Our target was JIR001_01680, a bacterial RNA-binding protein, or possibly one domain of it. Its site was built around a loop of hydrophobic residues, glycines and a glutamate, flanked by a strand and by helices bearing positive charges.

The target sequence: MLYEKVKQATNMVIGTKQTKKAIEQGKAQEVIVAKDADDKVTAPIISMCRDRGIAVVHVDSMRELGKACGIEVGAAAVAILK

Our starting binder, an antibody Fv: VH: QVQLQESGPGLVKPSETLSLTCTVSGFSASSSSIHWVRQAPGKGLEWLGVIYRNGYTNYNTPFTSRLTISVDTSKNQFSLKLSSVTAADTAVYYCARTLDWVFDHWGQGTLVTVSS VL: EIVLTQSPDFQSVTPKEKVTITCRASQSIMDLLHWYQQKPDQSPKLLIKHANQLQSGIPSRFSGSGSGTDFTLTINSLEAEDAATYYCQQMQMFPVTFGQGTKLEIK

Backbone model:
Amino acid sequence: MLYEKVKQATNMVIGTKQTKKAIEQGKAQEVIVAKDADDKVTAPIISMCRDRGIAVVHVDSMRELGKACGIEVGAAAVAILK
Amino acid sequence: QVQLQESGPGLVKPSETLSLTCTVSGFSASSSSIHWVRQAPGKGLEWLGVIYRNGYTNYNTPFTSRLTISVDTSKNQFSLKLSSVTAADTAVYYCARTLDWVFDHWGQGTLVTVSS
Amino acid sequence: EIVLTQSPDFQSVTPKEKVTITCRASQSIMDLLHWYQQKPDQSPKLLIKHANQLQSGIPSRFSGSGSGTDFTLTINSLEAEDAATYYCQQMQMFPVTFGQGTKLEIK
């Protein structure tokens, strides 16, 4: 299950700003975005990933993504690092 | 009973490092997350960052290059270090515990004055 | 960054009156909106969690409502001890943000 993959990841960054930074620095292996996040928040991230050939996975919920990451804040985007 | 208490020097010189400790009781530092929030005199609340029980940290953008949050589980203590301080860093500093996605307990706060 | 805008910034009120404070989010935060009370020289105290859930030990004259972007804190019959600054705060995404605060004072 996708959320289980995030729960088991040992090397990741959480949140829009840290995800963008990881993409820009070439450190992102895969990026997860939440479908219920504002398009204004996620669209730039998706575009950055497309331009760089980074896989993007969509999940349903910001709240469940944050929970899966072991944090008590919603997450619009997460990057699993190389 | 859950308690958090901030401690550290009340005066810090410009360009030096502000160093604070949050000592917790009634819960284990190894199983909890702690946020740091500050409040400049007469101003609102400003979130600085967080450390989670798995060691993950997240820092507010203005502080990413200057802020380090850490934990010493053997002492039930969290630490904040803010380098290269200026007068703009004068504030009351709070630590706060999260439970169920909310800050349910706050420390008493400690005033740090940055004076040239 | 999610901006939380409170209204009003300041209100002088008479005891026993009903007080309404609003908090508007710049984007949806669902129900992850919390309210804190801060008296002078004290740390913030949790009043309402998850938009509408009263925290244990808080008087029932406090209530919260709203979801999405528009939220309200209500004090149904103001008491003198309620003079304080009130902050809303969101946990929907990093960075964690607070409203600018609403100061209530007693006439």
């Amino acid at each position: 299950m996708l959320y289980e993959k995030v729960k088991q990841a040992t090397n990741m960054v959480i949140g829009t700003k840290q995800t963008k930074k990881a993409i820009e620095q070439g450190k992102a292996q895969e990026v997860i975005v939440a479908k219920d996040a504002d398009d204004k928040v996620t669209a730039p991230i998706i575009s950055m990933c497309r331009d760089r050939g980074i896989a993007v996975v969509h999940v349903d919920s910001m709240r469940e993504l944050g929970k899966a990451c072991g944090i008590e804040v919603g997450a619009a985007a997460v990057a699993i690092l190389k | 009973q859950v308690q958090l208490q901030e401690s550290g020097p009340g005066l810090v010189k410009p360009s030096e490092t502000l160093s604070l400790t949050c000592t917790v009781s009634g819960f284990s530092a190894s199983s909890s997350s702690i946020h740091w929030v500050r409040q400049a005199p007469g101003k609102g609340l400003e979130w600085l960052g967080v450390i989670y029980r798995n060691g993950y940290t997240n820092y507010n953008t203005p502080f990413t290059s200057r802020l380090t949050i850490s934990v010493d589980t053997s002492k039930n203590q969290f630490s904040l270090k803010l380098s290269s301080v200026t007068a703009a860093d004068t504030a009351v500093y709070y630590c706060a515990r999260t439970l169920d996605w909310v800050f349910d307990h706050w420390g008493q706060g400690t005033l740090v004055t940055v004076s040239s | 960054e999610i901006v939380l805008t409170q209204s009003p910034d300041f209100q002088s009120v008479t005891p026993k009156e009903k007080v309404t404070i609003t908090c508007r989010a710049s984007q949806s935060i669902m129900d992850l909106l919390h309210w804190y009370q801060q008296k002078p020289d004290q740390s913030p105290k949790l009043l309402i969690k998850h938009a509408n859930q009263l925290q244990s030990g808080i008087p029932s004259r406090f209530s919260g409502s709203g979801s999405g972007t528009d939220f309200t804190l209500t004090i149904n019959s103001l008491e003198a001890e309620d003079a304080a600054t009130y902050y809303c705060q969101q946990m929907q995404m990093f960075p964690v943000t607070f409203g600018q605060g609403t100061k209530l004072e007693i006439k």

Every structure and effect you will meet was computed, and none was measured in an experiment. I mark antibody residues HC or LC for the heavy or light chain, and leave target residues without a prefix. Numbering runs sequentially along each chain and follows no antibody scheme.

At the start, HC Trp101 lay across Arg63, Lys67 and the loop from Glu72 to Gly74. The second HC binding loop met Ile14, Gln18 and Ile71, while the light chain covered Met62, Arg63 and part of the target loop.

## Mutant 1: HC 52

With HC Tyr52→His, the modelled interface improved greatly, and this mutant became the incumbent, the design to beat. Both rings rested on Ile71, so that contact alone did not explain the gain. Elsewhere, HC Tyr56 picked up Val13 and LC Val96 reached Val73, while HC Thr61 lost a hydrogen bond to Lys17. The smaller ring may have let its neighbours settle closer.

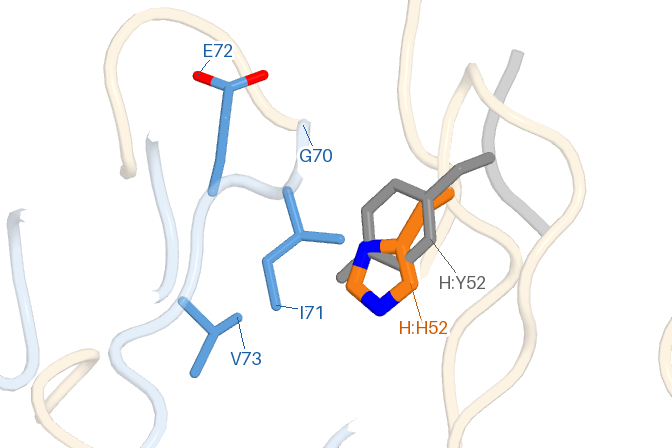
HC Tyr52→His beside Gly70 to Val73, with the old side chain gray, the new one orange and target residues blue. Throughout, dashed lines are the polar contacts of just the one model drawn; the text follows the consensus of the predictions, so the two can differ.

## Mutant 2: HC 52 and 53, LC 92 and 94

HC His52→Tyr + HC Arg53→Lys + LC Gln92→Tyr + LC Phe94→Leu made the modelled interaction much weaker than the incumbent's. LC Tyr92 added a hydrogen bond to Asp36, but LC Leu94 kept only Val73 where phenylalanine had also covered Ile71. The salt bridge from HC 53 to Glu72 went, as did the hydrogen bonds from HC Tyr56 to Ile14 and Gln18. Undoing the histidine swap probably contributed, though we could not apportion the loss.

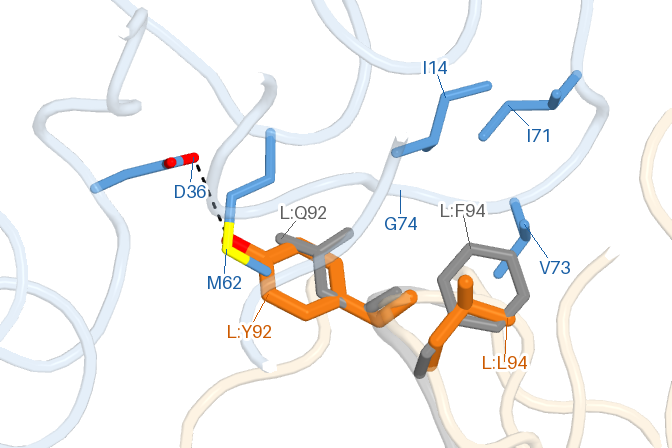
LC Gln92→Tyr + LC Phe94→Leu among Asp36, Met62, Ile71 and Val73.

## Mutant 3: LC 31

After LC Asp31→Ser, the modelled interface deteriorated. Aspartate had formed a salt bridge with Arg63, whereas the short, neutral serine found no lasting partner. That argued for a negative charge facing this arginine.

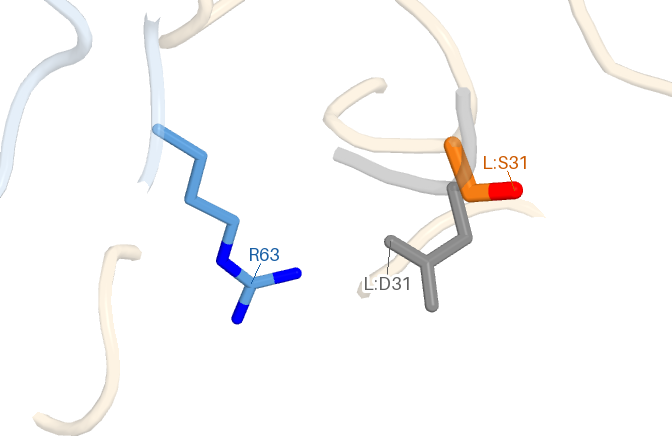
LC Asp31→Ser opposite Arg63.

## Mutant 4: HC 53 and 57, LC 32 and 96

Next came HC Arg53→Lys + HC Thr57→Ile + LC Leu32→Ile + LC Val96→Ile. The modelled interaction got stronger, and all four swaps were carried forward. Three preserved their contacts: HC Lys53 paired with Glu72, LC Ile32 lay against Arg63, and LC Ile96 against Val73.

HC Ile57 made a backbone hydrogen bond to Gln18, which threonine had only grazed, and HC Asn54 gained one to the Gly70 backbone. HC Tyr56 shifted from Val13 to Met12, giving up its bonds to Ile14 and Gln18. This suggested a reseated HC loop, but no single swap could claim the credit.

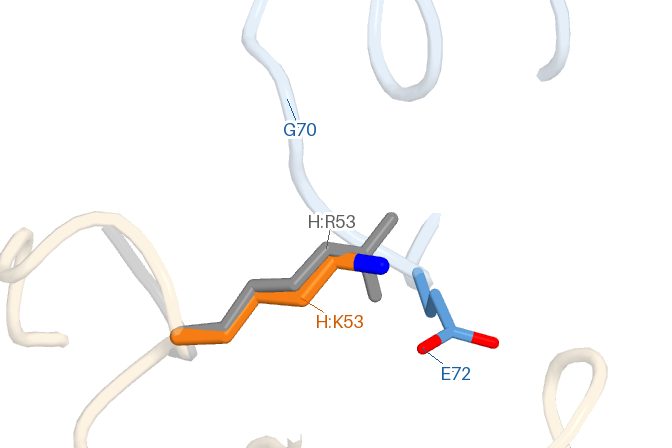
HC Arg53→Lys near Gly70 and Glu72.

## Mutant 5: LC 30 and 32

LC Met30→Glu + LC Ile32→Leu improved the modelled interface, giving us a new incumbent. Methionine had merely brushed Asp36, while glutamate made a salt bridge with Arg63, alongside LC Asp31. It also sat near the like charge of Asp36, a cost the attraction plausibly outweighed. The restored leucine leaned on Arg63 as isoleucine had, and its share of the effect was not isolated.

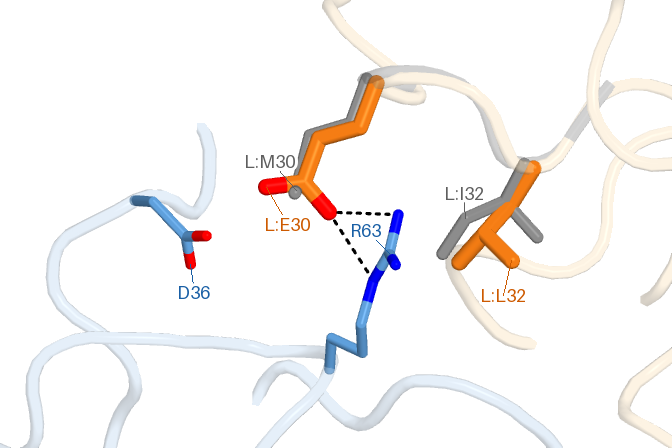
LC Met30→Glu + LC Ile32→Leu with Asp36 and Arg63.

## Mutant 6: LC 91

With LC Met91→Ser, the modelled interaction became far weaker. The backbone hydrogen bond to Gly74 survived, but the packing against Val73 disappeared. Apparently that bond was not enough without a nonpolar side chain long enough to cover the valine.

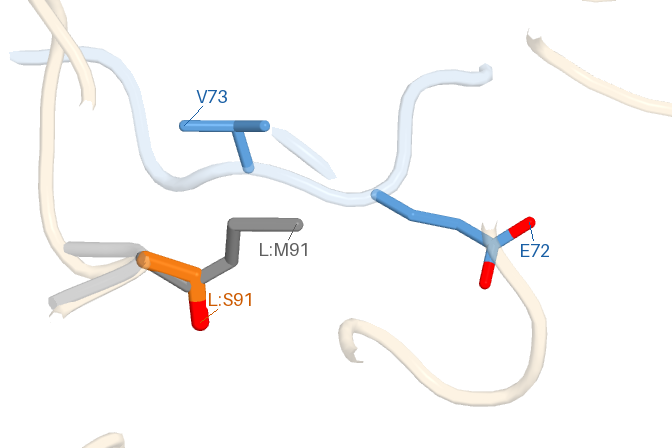
LC Met91→Ser beside Glu72 and Val73.

## Mutant 7: HC 54 and LC 94

The pair HC Asn54→Thr + LC Phe94→Gly weakened the modelled interaction. Threonine rested on Gly70 without asparagine's hydrogen bonds to the backbone of Cys69 and Gly70. Glycine, having no side chain, gave up the ring's packing on Ile71 and Val73. Either loss, or both, could have been responsible.

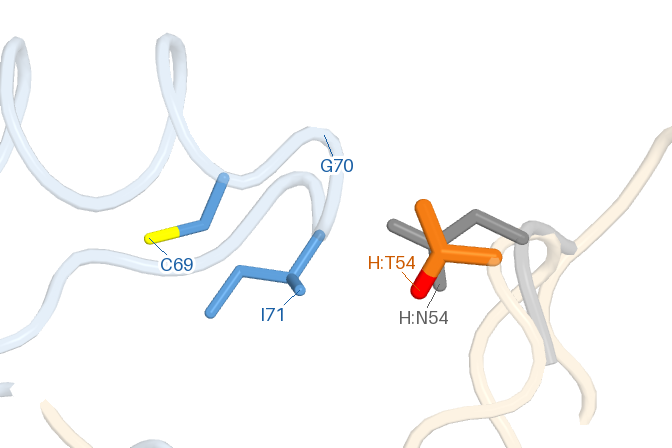
HC Asn54→Thr near Cys69, Gly70 and Ile71.

## Mutant 8: HC 58

When we came to HC Asn58→Asp, the modelled interface deteriorated sharply. Asparagine had bonded to the Ile14 backbone, and aspartate turned to Gln18 instead. HC Ile57 lost its own bond to Gln18, while HC Tyr56 left Met12 for Val13 and the Ile14 backbone. An amide can donate a hydrogen bond and a carboxylate cannot, which may be why such similar shapes fared so differently.

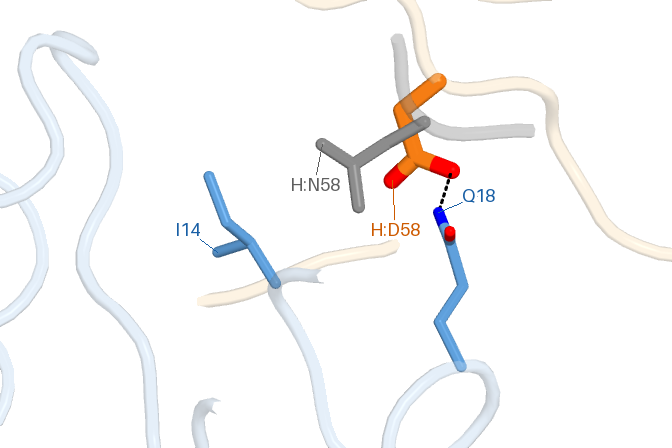
HC Asn58→Asp with Ile14 and Gln18.

## Mutant 9: HC 58 and LC 31

HC Asn58→Gly + LC Asp31→Ser left the modelled interaction much weaker. Neither new residue held on to the target, so their links to Ile14 and Arg63 vanished. HC Tyr56 again left Met12 and bonded to the Ile14 backbone, and HC Ile57 again released Gln18. The serine had already been costly alone, and losing the amide probably added to that.

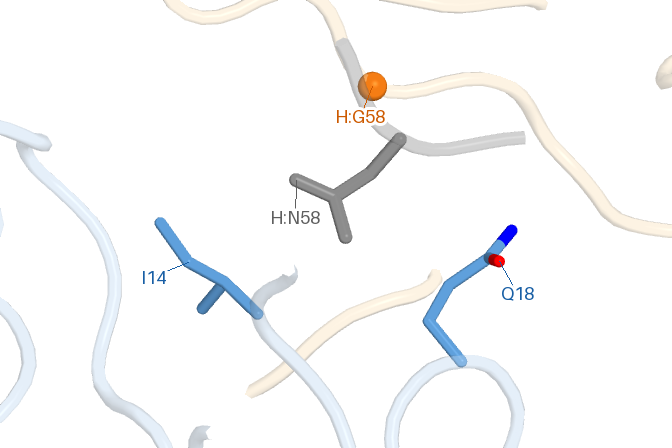
HC Asn58→Gly opposite Ile14 and Gln18.

## Mutant 10: HC 52, 53 and 57, LC 31

Under HC His52→Trp + HC Lys53→Ile + HC Ile57→Leu + LC Asp31→Glu, the modelled interface deteriorated badly. The contacts offered little explanation. Tryptophan reached beyond Ile71 to Glu72 and Val73, HC Leu57 kept the bond to Gln18, and LC Glu31 kept the salt bridge. HC Ile53 made no stable contact, but the incumbent's lysine had by then only skimmed Gly70 and Glu72. Excess bulk at HC 52 was one possibility.

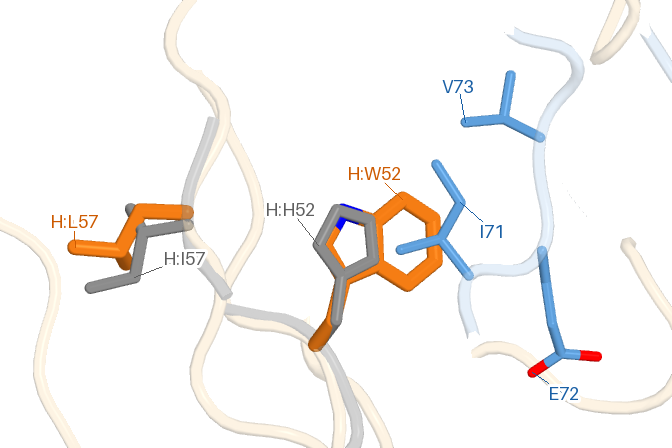
HC His52→Trp + HC Ile57→Leu with Ile71, Glu72 and Val73.

## Mutant 11: HC 56

HC Tyr56→Gln gave a weaker modelled interaction. Glutamine stayed against Ile14 but replaced the packing on Met12 with a hydrogen bond to its backbone, and HC Asn54 lost its bond to Gly70. A broad ring seemed to suit this hydrophobic stretch of strand better than a flexible amide.

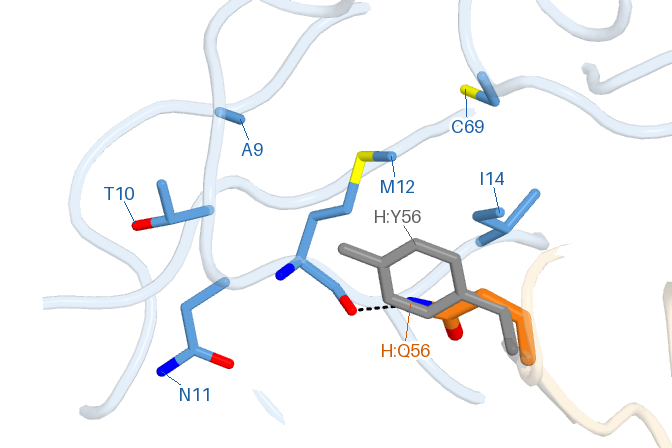
HC Tyr56→Gln near Asn11, Met12, Ile14 and Cys69.

## Mutant 12: HC 101

With HC Trp101→Val, the modelled interface deteriorated severely. Tryptophan had spanned Arg63, Lys67, Glu72, Val73 and Gly74. The valine mutant could not be placed reliably, so we had no new contacts to interpret. Presumably so small a side chain could not bridge helix and loop.

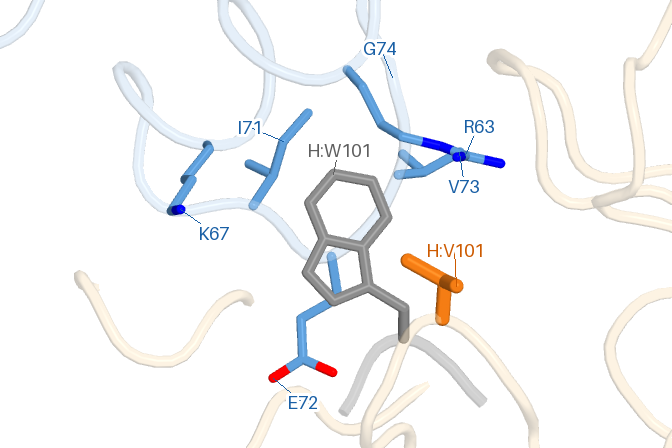
HC Trp101→Val with Arg63, Lys67 and Ile71 to Gly74.

## Mutant 13: LC 92

The swap LC Gln92→Phe made the modelled interaction weaker. Both residues lay against Met62 and bonded, backbone to backbone, with Gly74, so the contacts left this result unexplained.

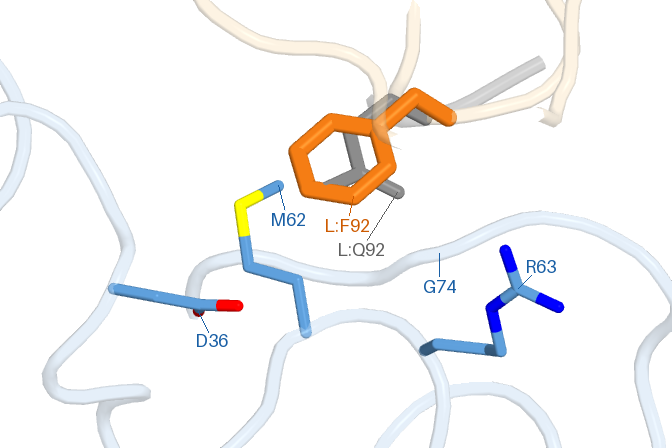
LC Gln92→Phe among Asp36, Met62, Arg63 and Gly74.

## Mutant 14: HC 101

After HC Trp101→Phe, the modelled interface deteriorated, though less than with valine. Phenylalanine retained most of the packing and showed a backbone hydrogen bond to Glu72, but no longer covered Gly74. The order of tryptophan, phenylalanine and valine suggested that a wide, flat surface mattered here.

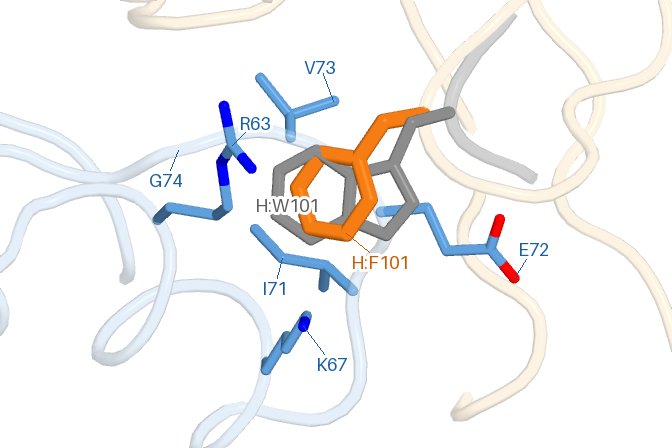
HC Trp101→Phe with Arg63, Lys67 and Ile71 to Gly74.

## Mutant 15: HC 52, 56 and 98, LC 93

For HC His52→Leu + HC Tyr56→Phe + HC Thr98→Tyr + LC Met93→Thr, the modelled interaction got far weaker. Contacts gathered around Glu72: HC Leu52 touched it as well as Ile71, HC Tyr98 stayed against it, and HC Ser33 and HC His35 gained hydrogen bonds to it.

Meanwhile HC Phe56 left Met12 and Ile14 for Ile71, and LC Thr93 lost methionine's packing on Met62 and Ala76. HC Asn54, HC Ile57 and HC Asn58 lost their respective bonds to Gly70, Gln18 and Ile14. Gains at one spot apparently could not repay losses across the site.

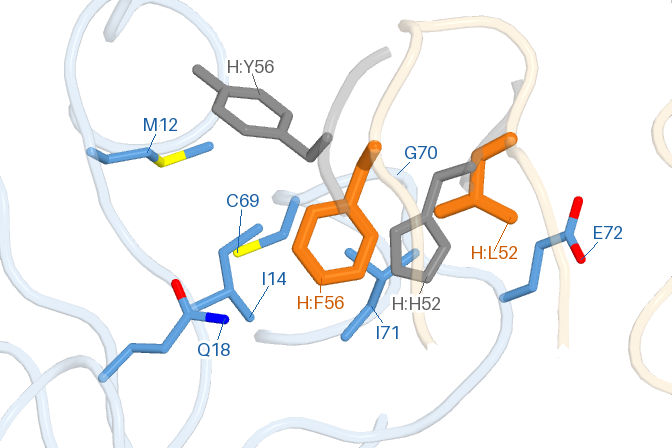
HC Tyr56→Phe + HC His52→Leu with Met12, Ile14, Gln18 and Cys69 to Glu72.

## What the predictions favored

The best design was mutant 5, whose modelled interface was confidently placed and greatly improved over the start. It carried HC Tyr52→His + HC Arg53→Lys + HC Thr57→Ile + LC Met30→Glu + LC Val96→Ile.

Its sequence: VH: QVQLQESGPGLVKPSETLSLTCTVSGFSASSSSIHWVRQAPGKGLEWLGVIHKNGYINYNTPFTSRLTISVDTSKNQFSLKLSSVTAADTAVYYCARTLDWVFDHWGQGTLVTVSS VL: EIVLTQSPDFQSVTPKEKVTITCRASQSIEDLLHWYQQKPDQSPKLLIKHANQLQSGIPSRFSGSGSGTDFTLTINSLEAEDAATYYCQQMQMFPITFGQGTKLEIK

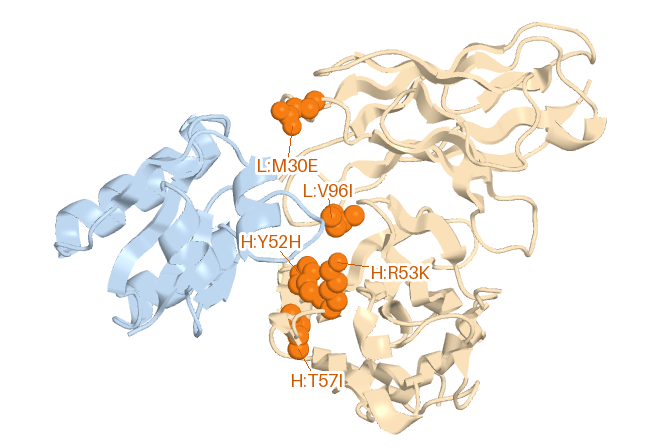
The whole final complex, with the target pale blue, the binder pale orange and side chains that differ from the start as orange spheres.

So what did this target want? The predictions favored broad nonpolar cover for its loop, with tryptophan at HC 101 and methionine at LC 91. LC Phe94 and LC Ile96 joined that cover, though they were only tested alongside other swaps. Beside Ile71, a compact histidine at HC 52 was preferred to tyrosine.

Along the strand, the models favored tyrosine at HC 56 and an asparagine at HC 58 that bonded to the Ile14 backbone. Facing Arg63, they favored negative charge, from aspartate at LC 31 and probably glutamate at LC 30.

The predictions counselled against shrinking the large packing residues, removing the acid at LC 31, introducing one at HC 58, or replacing the glutamine at LC 92 with an aromatic ring. Extra contacts alone were no guarantee of a stronger modelled interaction.